Substitutions in a nanobody against a DUF1579 protein

The target is a DUF1579 domain-containing protein from Micromonosporaceae.

Target sequence: MAQNDFDFFHGKWSVHNRRLTEDGWIEFPADCSVRGLVGGIGFVDEMTFPTLGSGGSTIGLYDSNRGLWAHYWVSTRDGVLQPPVFGTSAGEFYGDDEVDGKPVKVRYLWDVHSNDAFRWEQAFSSDGELTWETNWVMEFSRIV

Starting nanobody, numbered sequentially rather than by an antibody scheme: EVQLVESGGGLVQAGGSLRLSCVASGITIGGHIMAWYRQPPGNERDWVATIIRSATSYADSVKGRFTVSRDNAKNTLYLQMNSLEPEDTATYYCWDYRYNIWGQGTLVTVSS

Structure prediction before any mutation:
């Protein structure tokens, strides 16, 4: 069932981050805990970035009337729930974002290696999705 | 004016195939979230299939039998329906998420 597509994500994870800044790529750790929502309709994660002093959560919800996942992000920096990105079990998610007040397209890629390891990537497009620049990579390893 | 127009419906024997088309005008559909729904006689409108860029998802009742696809050059969404069953009898509608618009529907009747 499609609403179970992210059941592999439940549990606890150690995360290695790479994120592109003006000064190049930086690397930092994260801890992530994921639990399922009542009724099997989705998940919520809680992620902390200890070396940055910040964190956030993603709420993933399956809409059976549209056959789509919606992933919603909120950062501890501002507490503002962001508009969702949409995707399917194929692991490609698409949505809208801004860089310096200018609109961009955003893409998430979920690249599942096993039940115990996967990669997540974020990319932006400023040319109407013709080209994508990856600017954030997370490597997840399950904590037993 | 923004419109979606479905076509390709008709009467078909069980086990047969049909291809539905949804032609968009007034918008360019490339990259949009689009979907097919169906409304059996006397029933609610049910979700059938969704496409976002090239990724697709399907209702369990049609998985393996139906394929949604899109031709951006023709600004057209397709639904290929194979191995049709009498319970597939419905009016089929296409839908665009961004504009929240529906076509007028095309009737598919599958006889036993």
């Amino acid at each position: 069932m499609a609403q179970n597509d992210f059941d592999f994500f439940h549990g606890k994870w150690s995360v290695h981050n790479r994120r592109l800044t003006e000064d190049g790529w930086i690397e930092f750790p994260a801890d992530c805990s994921v639990r399922g929502l009542v009724g099997g309709i989705g998940f919520v994660d809680e992620m902390t970035f200890p070396t940055l002093g910040s964190g956030g959560s993603t709420i993933g919800l399956y809409d059976s009337n549209r056959g789509l996942w919606a992933h919603y992000w909120v950062s501890t920096r501002d507490g503002v729930l962001q508009p969702p990105v949409f995707g399917t079990s194929a692991g490609e998610f698409y949505g809208d974002d801004e860089v310096d007040g200018k609109p961009v397209k955003v893409r998430y890629l979920w690249d599942v290696h096993s039940n115990d390891a996967f990669r997540w990537e974020q990319a932006f497009s400023s040319d109407g999705e013709l080209t994508w620049e990856t600017n954030w990579v997370m490597e997840f390893s399950r904590i037993v | 004016e923004v419109q979606l127009v479905e076509s390709g419906g008709g009467l078909v024997q069980a086990g047969g195939s049909l291809r539905l088309s949804c032609v968009a005008s007034g918008i360019t559909i490339g990259g949009h979230i689009m979907a097919w729904y169906r409304q059996p006689p006397g029933n609610e409108r049910d979700w059938v299939a969704t496409i976002i860029r090239s990724a697709t998802s399907y209702a369990d009742s049609v998985k393996g039998r139906f394929t949604v696809s899109r031709d951006n050059a023709k600004n057209t969404l397709y639904l290929q329906m194979n191995s049709l069953e009498p319970e597939d009898t419905a009016t089929y509608y296409c839908w665009d998420y961004r504009y929240n618009i529906w076509g007028q529907g095309t009737l598919v009747t599958v006889s036993s």

Every structure and outcome here is a computed prediction, with no experiment to confirm it.

Q: Does the nanobody's I33Y variant bind more tightly or more loosely than the starting template?

A: Far more loosely, by prediction. In CDR1, Ile33 rests against the target's Leu68 and Phe86. With tyrosine there, the nanobody cannot be placed reliably, suggesting that the ring is too large for this hydrophobic spot.

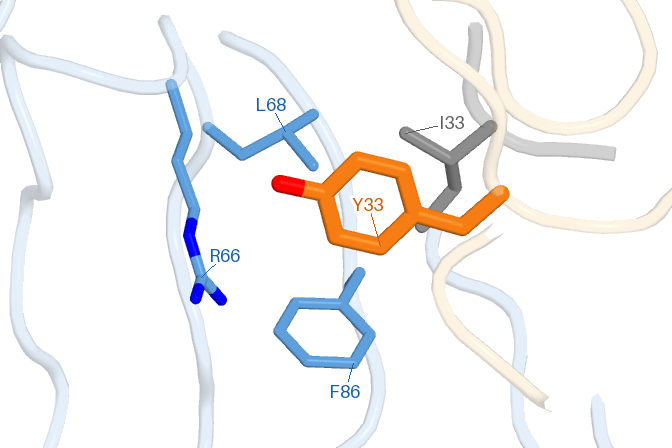
I33Y near target Arg66, Leu68 and Phe86, with the old side chain gray, the new one orange and target residues blue. These views use one predicted model apiece and draw its polar contacts as dashes; the text counts only contacts that most of the models share.

Q: How do I33V, R53Q and Y97I together affect the bound state?

A: It is predicted to be greatly destabilised. Val33 and Ile97 keep their predecessors' hydrophobic partners, and Gln53 still meets target Tyr94, but Arg53's salt bridge to target Glu129 is gone. That is a plausible cost, though the smaller side chains at 33 and 97 may share the blame.

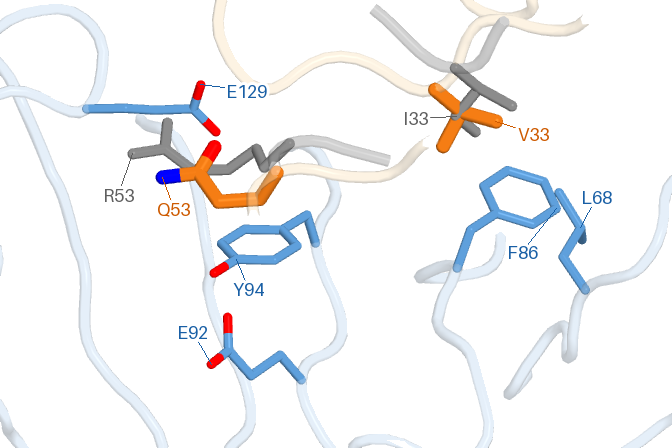
R53Q and I33V with target Leu68, Phe86, Tyr94 and Glu129.

Q: Should I worry about combining T56F, S57N and Y97F?

A: Yes, binding is predicted to worsen. Asn57 keeps serine's hydrogen bond to the backbone of target Gly67 and adds one to target Tyr62. Phe97 reaches target Arg66 as well as Phe86, while position 56 still only grazes target Thr88. These contacts do not explain the decline.

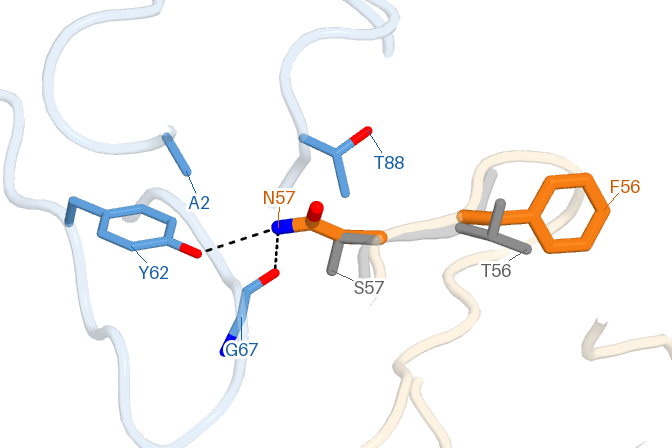
S57N and T56F with target Tyr62, Gly67 and Thr88.

Q: Is binding tighter or looser with I52V, A55G and T56I?

A: Tighter, the prediction says, and this variant becomes the template. In CDR2, Ile52 lies against target Phe86 and Tyr94, whereas the shorter Val52 meets Gly87 and Thr88. Positions 55 and 56 stay at the fringe of the interface. The loop may settle better with less bulk at 52 and 55, but no single substitution can take the credit.

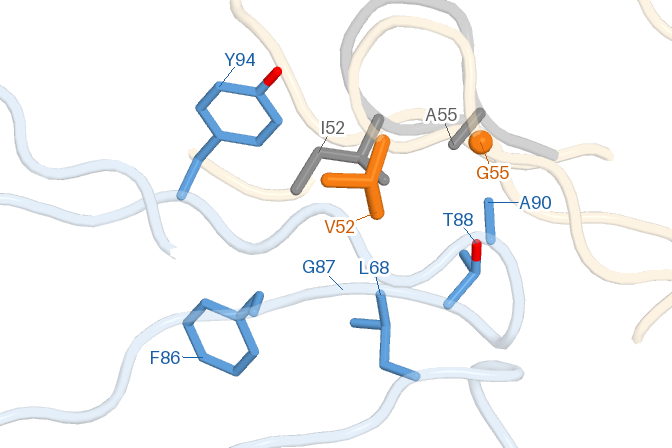
I52V and A55G with target Phe86, Gly87, Thr88 and Tyr94.

Q: What do G31A, G55V and S57K do to the bound state?

A: They strongly destabilise the modelled complex, leaving no trustworthy arrangement. In the template, both glycines only brush the target, while Ser57 bonds to the backbone of target Gly67 and leans on Thr88. A long lysine may not fit there, or valine may strain the loop at 55.

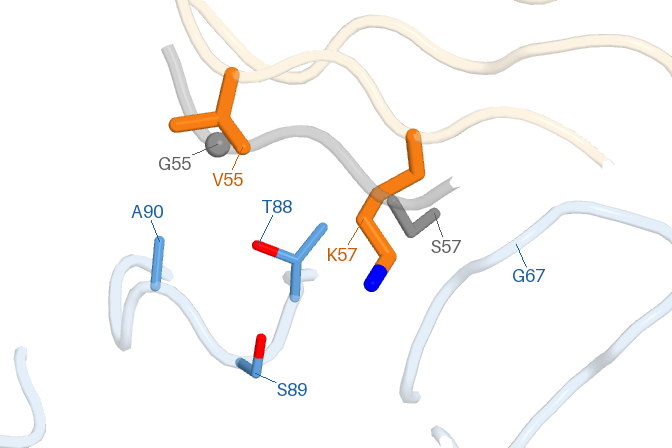
S57K and G55V with target Gly67, Thr88 and Ala90.

Q: Is T50Y any cause for concern?

A: Yes, predicted binding is far worse. Thr50 in CDR2 hydrogen-bonds to the backbone of target Arg66 and touches Leu68. The tyrosine variant has no dependable placement, probably because a position so close to the target's main chain lacks room for a ring.

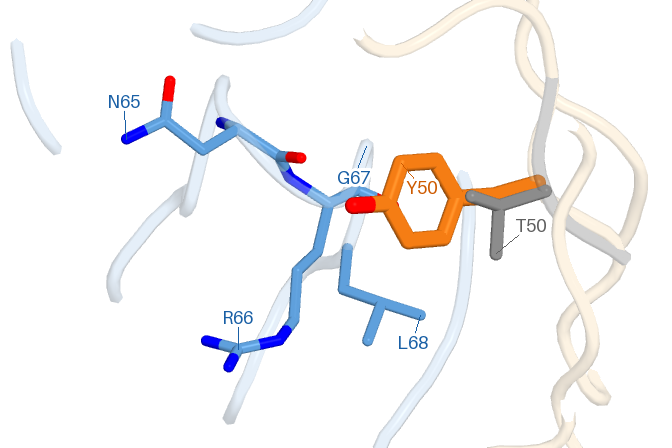
T50Y laid onto the template's pose, beside target Arg66, Gly67 and Leu68.

Q: Does G31T tighten or loosen the nanobody's hold?

A: It is predicted to tighten it, and the substitution joins the template. Gly31 in CDR1 hardly reaches target Glu129, whereas threonine sits against it. A small polar side chain seems to add useful contact beside this charged loop residue.

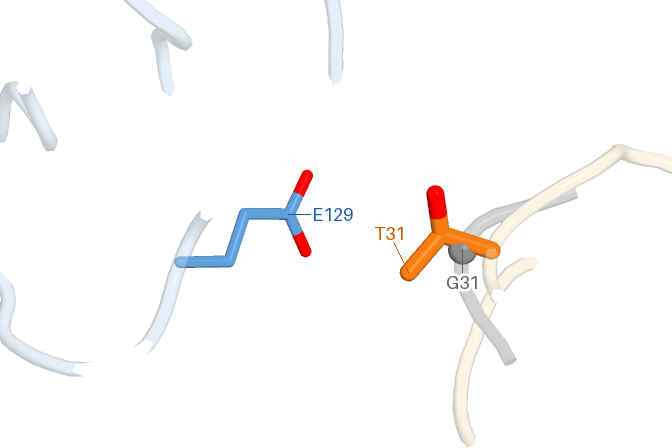
G31T beside target Glu129.

Q: How would you characterise the impact of I33R, R53N and S54D?

A: The computed bound state is greatly destabilised, and its geometry becomes uncertain. Arginine brings a charge to where Ile33 meets target Leu68 and Phe86. Asparagine cannot replace Arg53's salt bridge with target Glu129, and Asp54 puts an acid near target Glu92. Any of these could contribute.

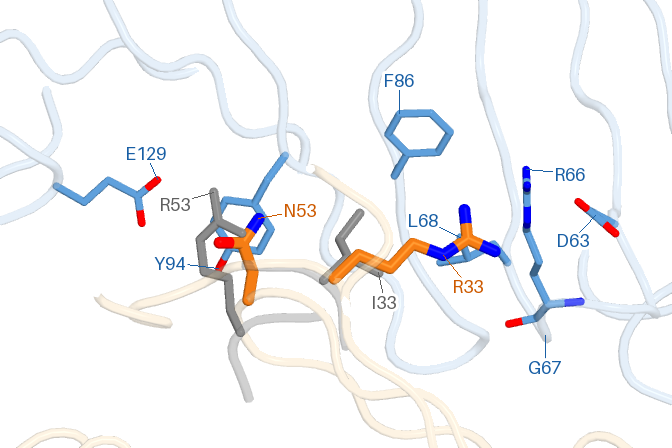
I33R and R53N laid onto the template's pose, with target Leu68, Phe86, Tyr94 and Glu129.

Q: Should I worry about pairing Y97F with R98D?

A: No, the pair is expected to enhance binding, and both CDR3 substitutions are carried forward. Tyr97 contacts target Arg66 and Phe86, and phenylalanine, lacking the hydroxyl, also meets Leu68. Asp98 has no lasting partner, but it removes an arginine that sits near the similarly positive target Lys105. Better packing and less repulsion are both plausible, although Y97F also appears in an earlier losing combination and cannot be credited alone.

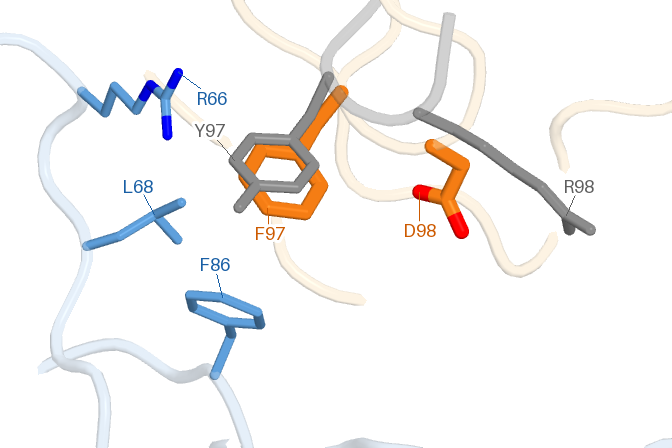
Y97F and R98D with target Arg66, Leu68 and Phe86.

Q: Does the S57F variant bind more tightly or more loosely than the template?

A: Much more loosely, by prediction. Phenylalanine's side chain cannot make serine's hydrogen bond to the backbone of target Gly67, and no convincing complex emerges. The ring's bulk is a likely problem, which would also fit the earlier variant containing Lys57.

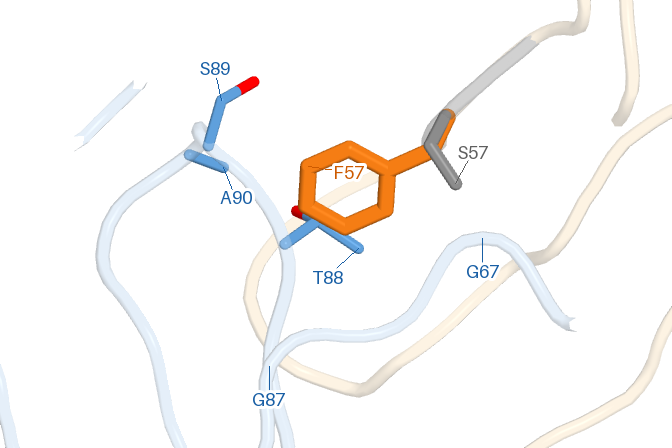
S57F laid onto the template's pose, near target Gly67, Thr88 and Ser89.

Q: What is the impact of S54T on the bound state?

A: It is essentially unaltered in the prediction, so the template keeps Ser54. Either side chain just skims target Glu92, and the extra methyl group apparently finds little to do.

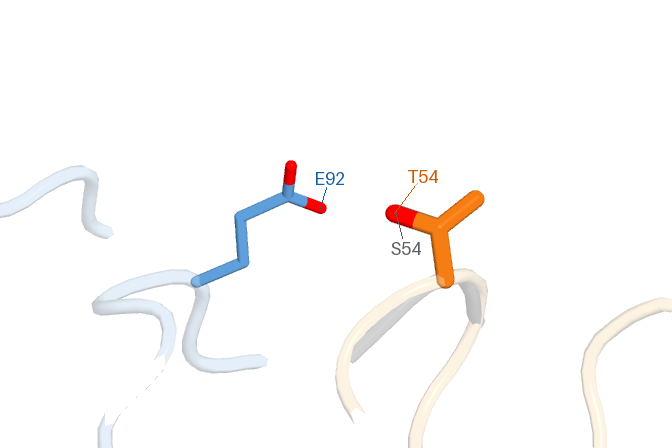
S54T beside target Glu92.

Q: Are T31Y, T50W and V52L together any cause for concern?

A: Yes, binding is predicted to worsen sharply, with no reliable placement. Each substitution enlarges a residue already touching the target: Thr31 at Glu129, Thr50 at Arg66 and Leu68, and Val52 at Gly87, Thr88 and Tyr94. Given T50Y, tryptophan is a natural suspect, though its effect is not isolated.

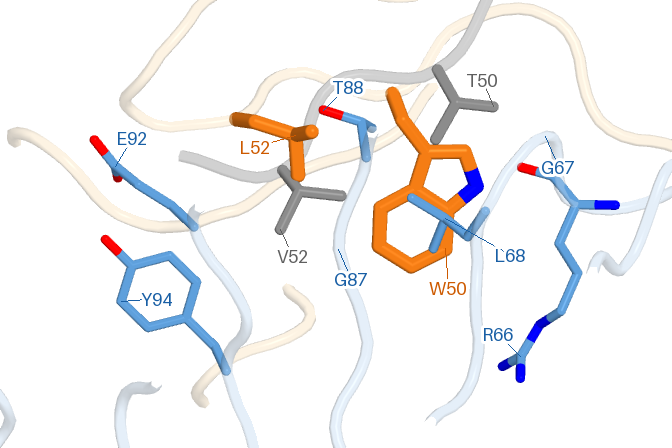
V52L and T50W with target Arg66, Leu68, Gly87, Thr88 and Tyr94.

Q: Is binding tighter or looser with S57D?

A: Neither; predicted binding is about the same, and Ser57 stays. Aspartate gives up the bond to target Gly67, lies against target Thr88 and Ser89, and hydrogen-bonds to both the side chain and backbone of Ser89. It also approaches the like charge of target Asp5. Gains and costs may cancel, so the Gly67 bond looks replaceable when a small polar residue finds other partners.

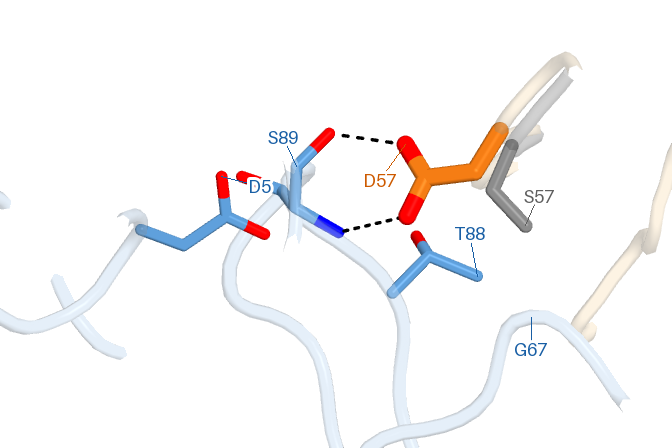
S57D with target Asp5, Gly67, Thr88 and Ser89.

Q: How do R53T and G55F affect the bound state?

A: It is predicted to be severely destabilised, too uncertain for new contacts to be read. Threonine lacks the reach and charge with which Arg53 engages target Tyr94 and Glu129. Phenylalanine adds bulk where Gly55 passes lightly by target Thr88 and Ala90. Either change could be responsible.

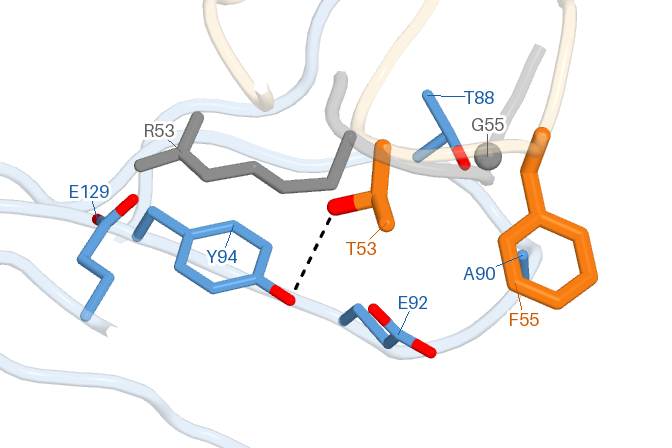
R53T and G55F with target Thr88, Ala90, Tyr94 and Glu129.

Q: Should I worry about T50S?

A: No, it seems to leave predicted binding alone, and the template keeps Thr50. Serine preserves the hydrogen bond to the backbone of target Arg66 but loses contact with Leu68, while the nanobody's Ser54 gains a bond to target Glu92. Threonine's methyl group may matter little, or the new bond may compensate.

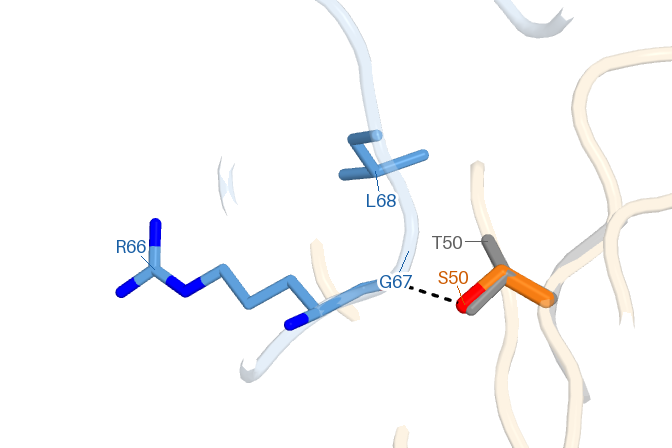
T50S with target Arg66, Gly67 and Leu68.

Q: Does F97W tighten or loosen binding?

A: It loosens it in the prediction, so Phe97 stays. Both rings touch target Arg66, Leu68 and Phe86, so the partners alone offer no explanation. The larger indole may simply fit less comfortably.

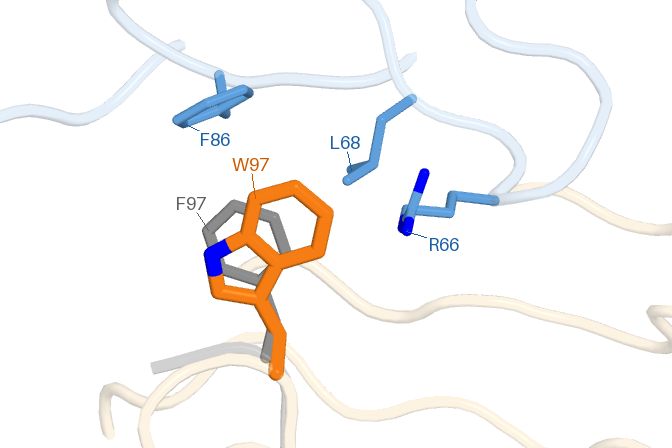
F97W with target Arg66, Leu68 and Phe86.

The best design overall carries G31T, I52V, A55G, T56I, Y97F and R98D. It is predicted to bind far better than the starting nanobody, and its interface is modelled with confidence.

Final sequence: EVQLVESGGGLVQAGGSLRLSCVASGITIGTHIMAWYRQPPGNERDWVATIVRSGISYADSVKGRFTVSRDNAKNTLYLQMNSLEPEDTATYYCWDFDYNIWGQGTLVTVSS

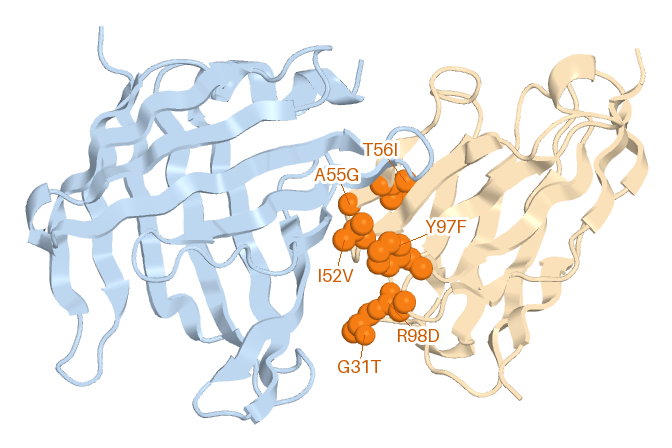
The whole final complex, with the target pale blue, the nanobody pale orange and side chains that differ from the start as orange spheres.

The predictions favor a binder that hydrogen-bonds to the target's backbone from Asn65 to Gly67 and covers its hydrophobic Leu68 and Phe86. The nanobody's framework residues Tyr37 and Trp47, with Thr50 and Ser57, supply the backbone bonds, and Trp95 lies against target Arg66; positions 37, 47 and 95 are untested. Ile33 and Phe97 cover the hydrophobic patch, which appears to suit a medium aliphatic side chain at 33 and a single aromatic ring at 97.

Positions 50 and 57 do best small and polar: threonine or serine at 50, serine or aspartate at 57. Target Glu129 is well served by Thr31 and by the salt bridge from Arg53, whose replacements all fare badly, though always alongside other substitutions. Val52, Gly55 and Ile56 are favored as a group, and Phe97 with Asp98 as a pair. Above all, the predictions argue against aromatic rings at 33, 50 and 57, and less strongly against tryptophan at 97.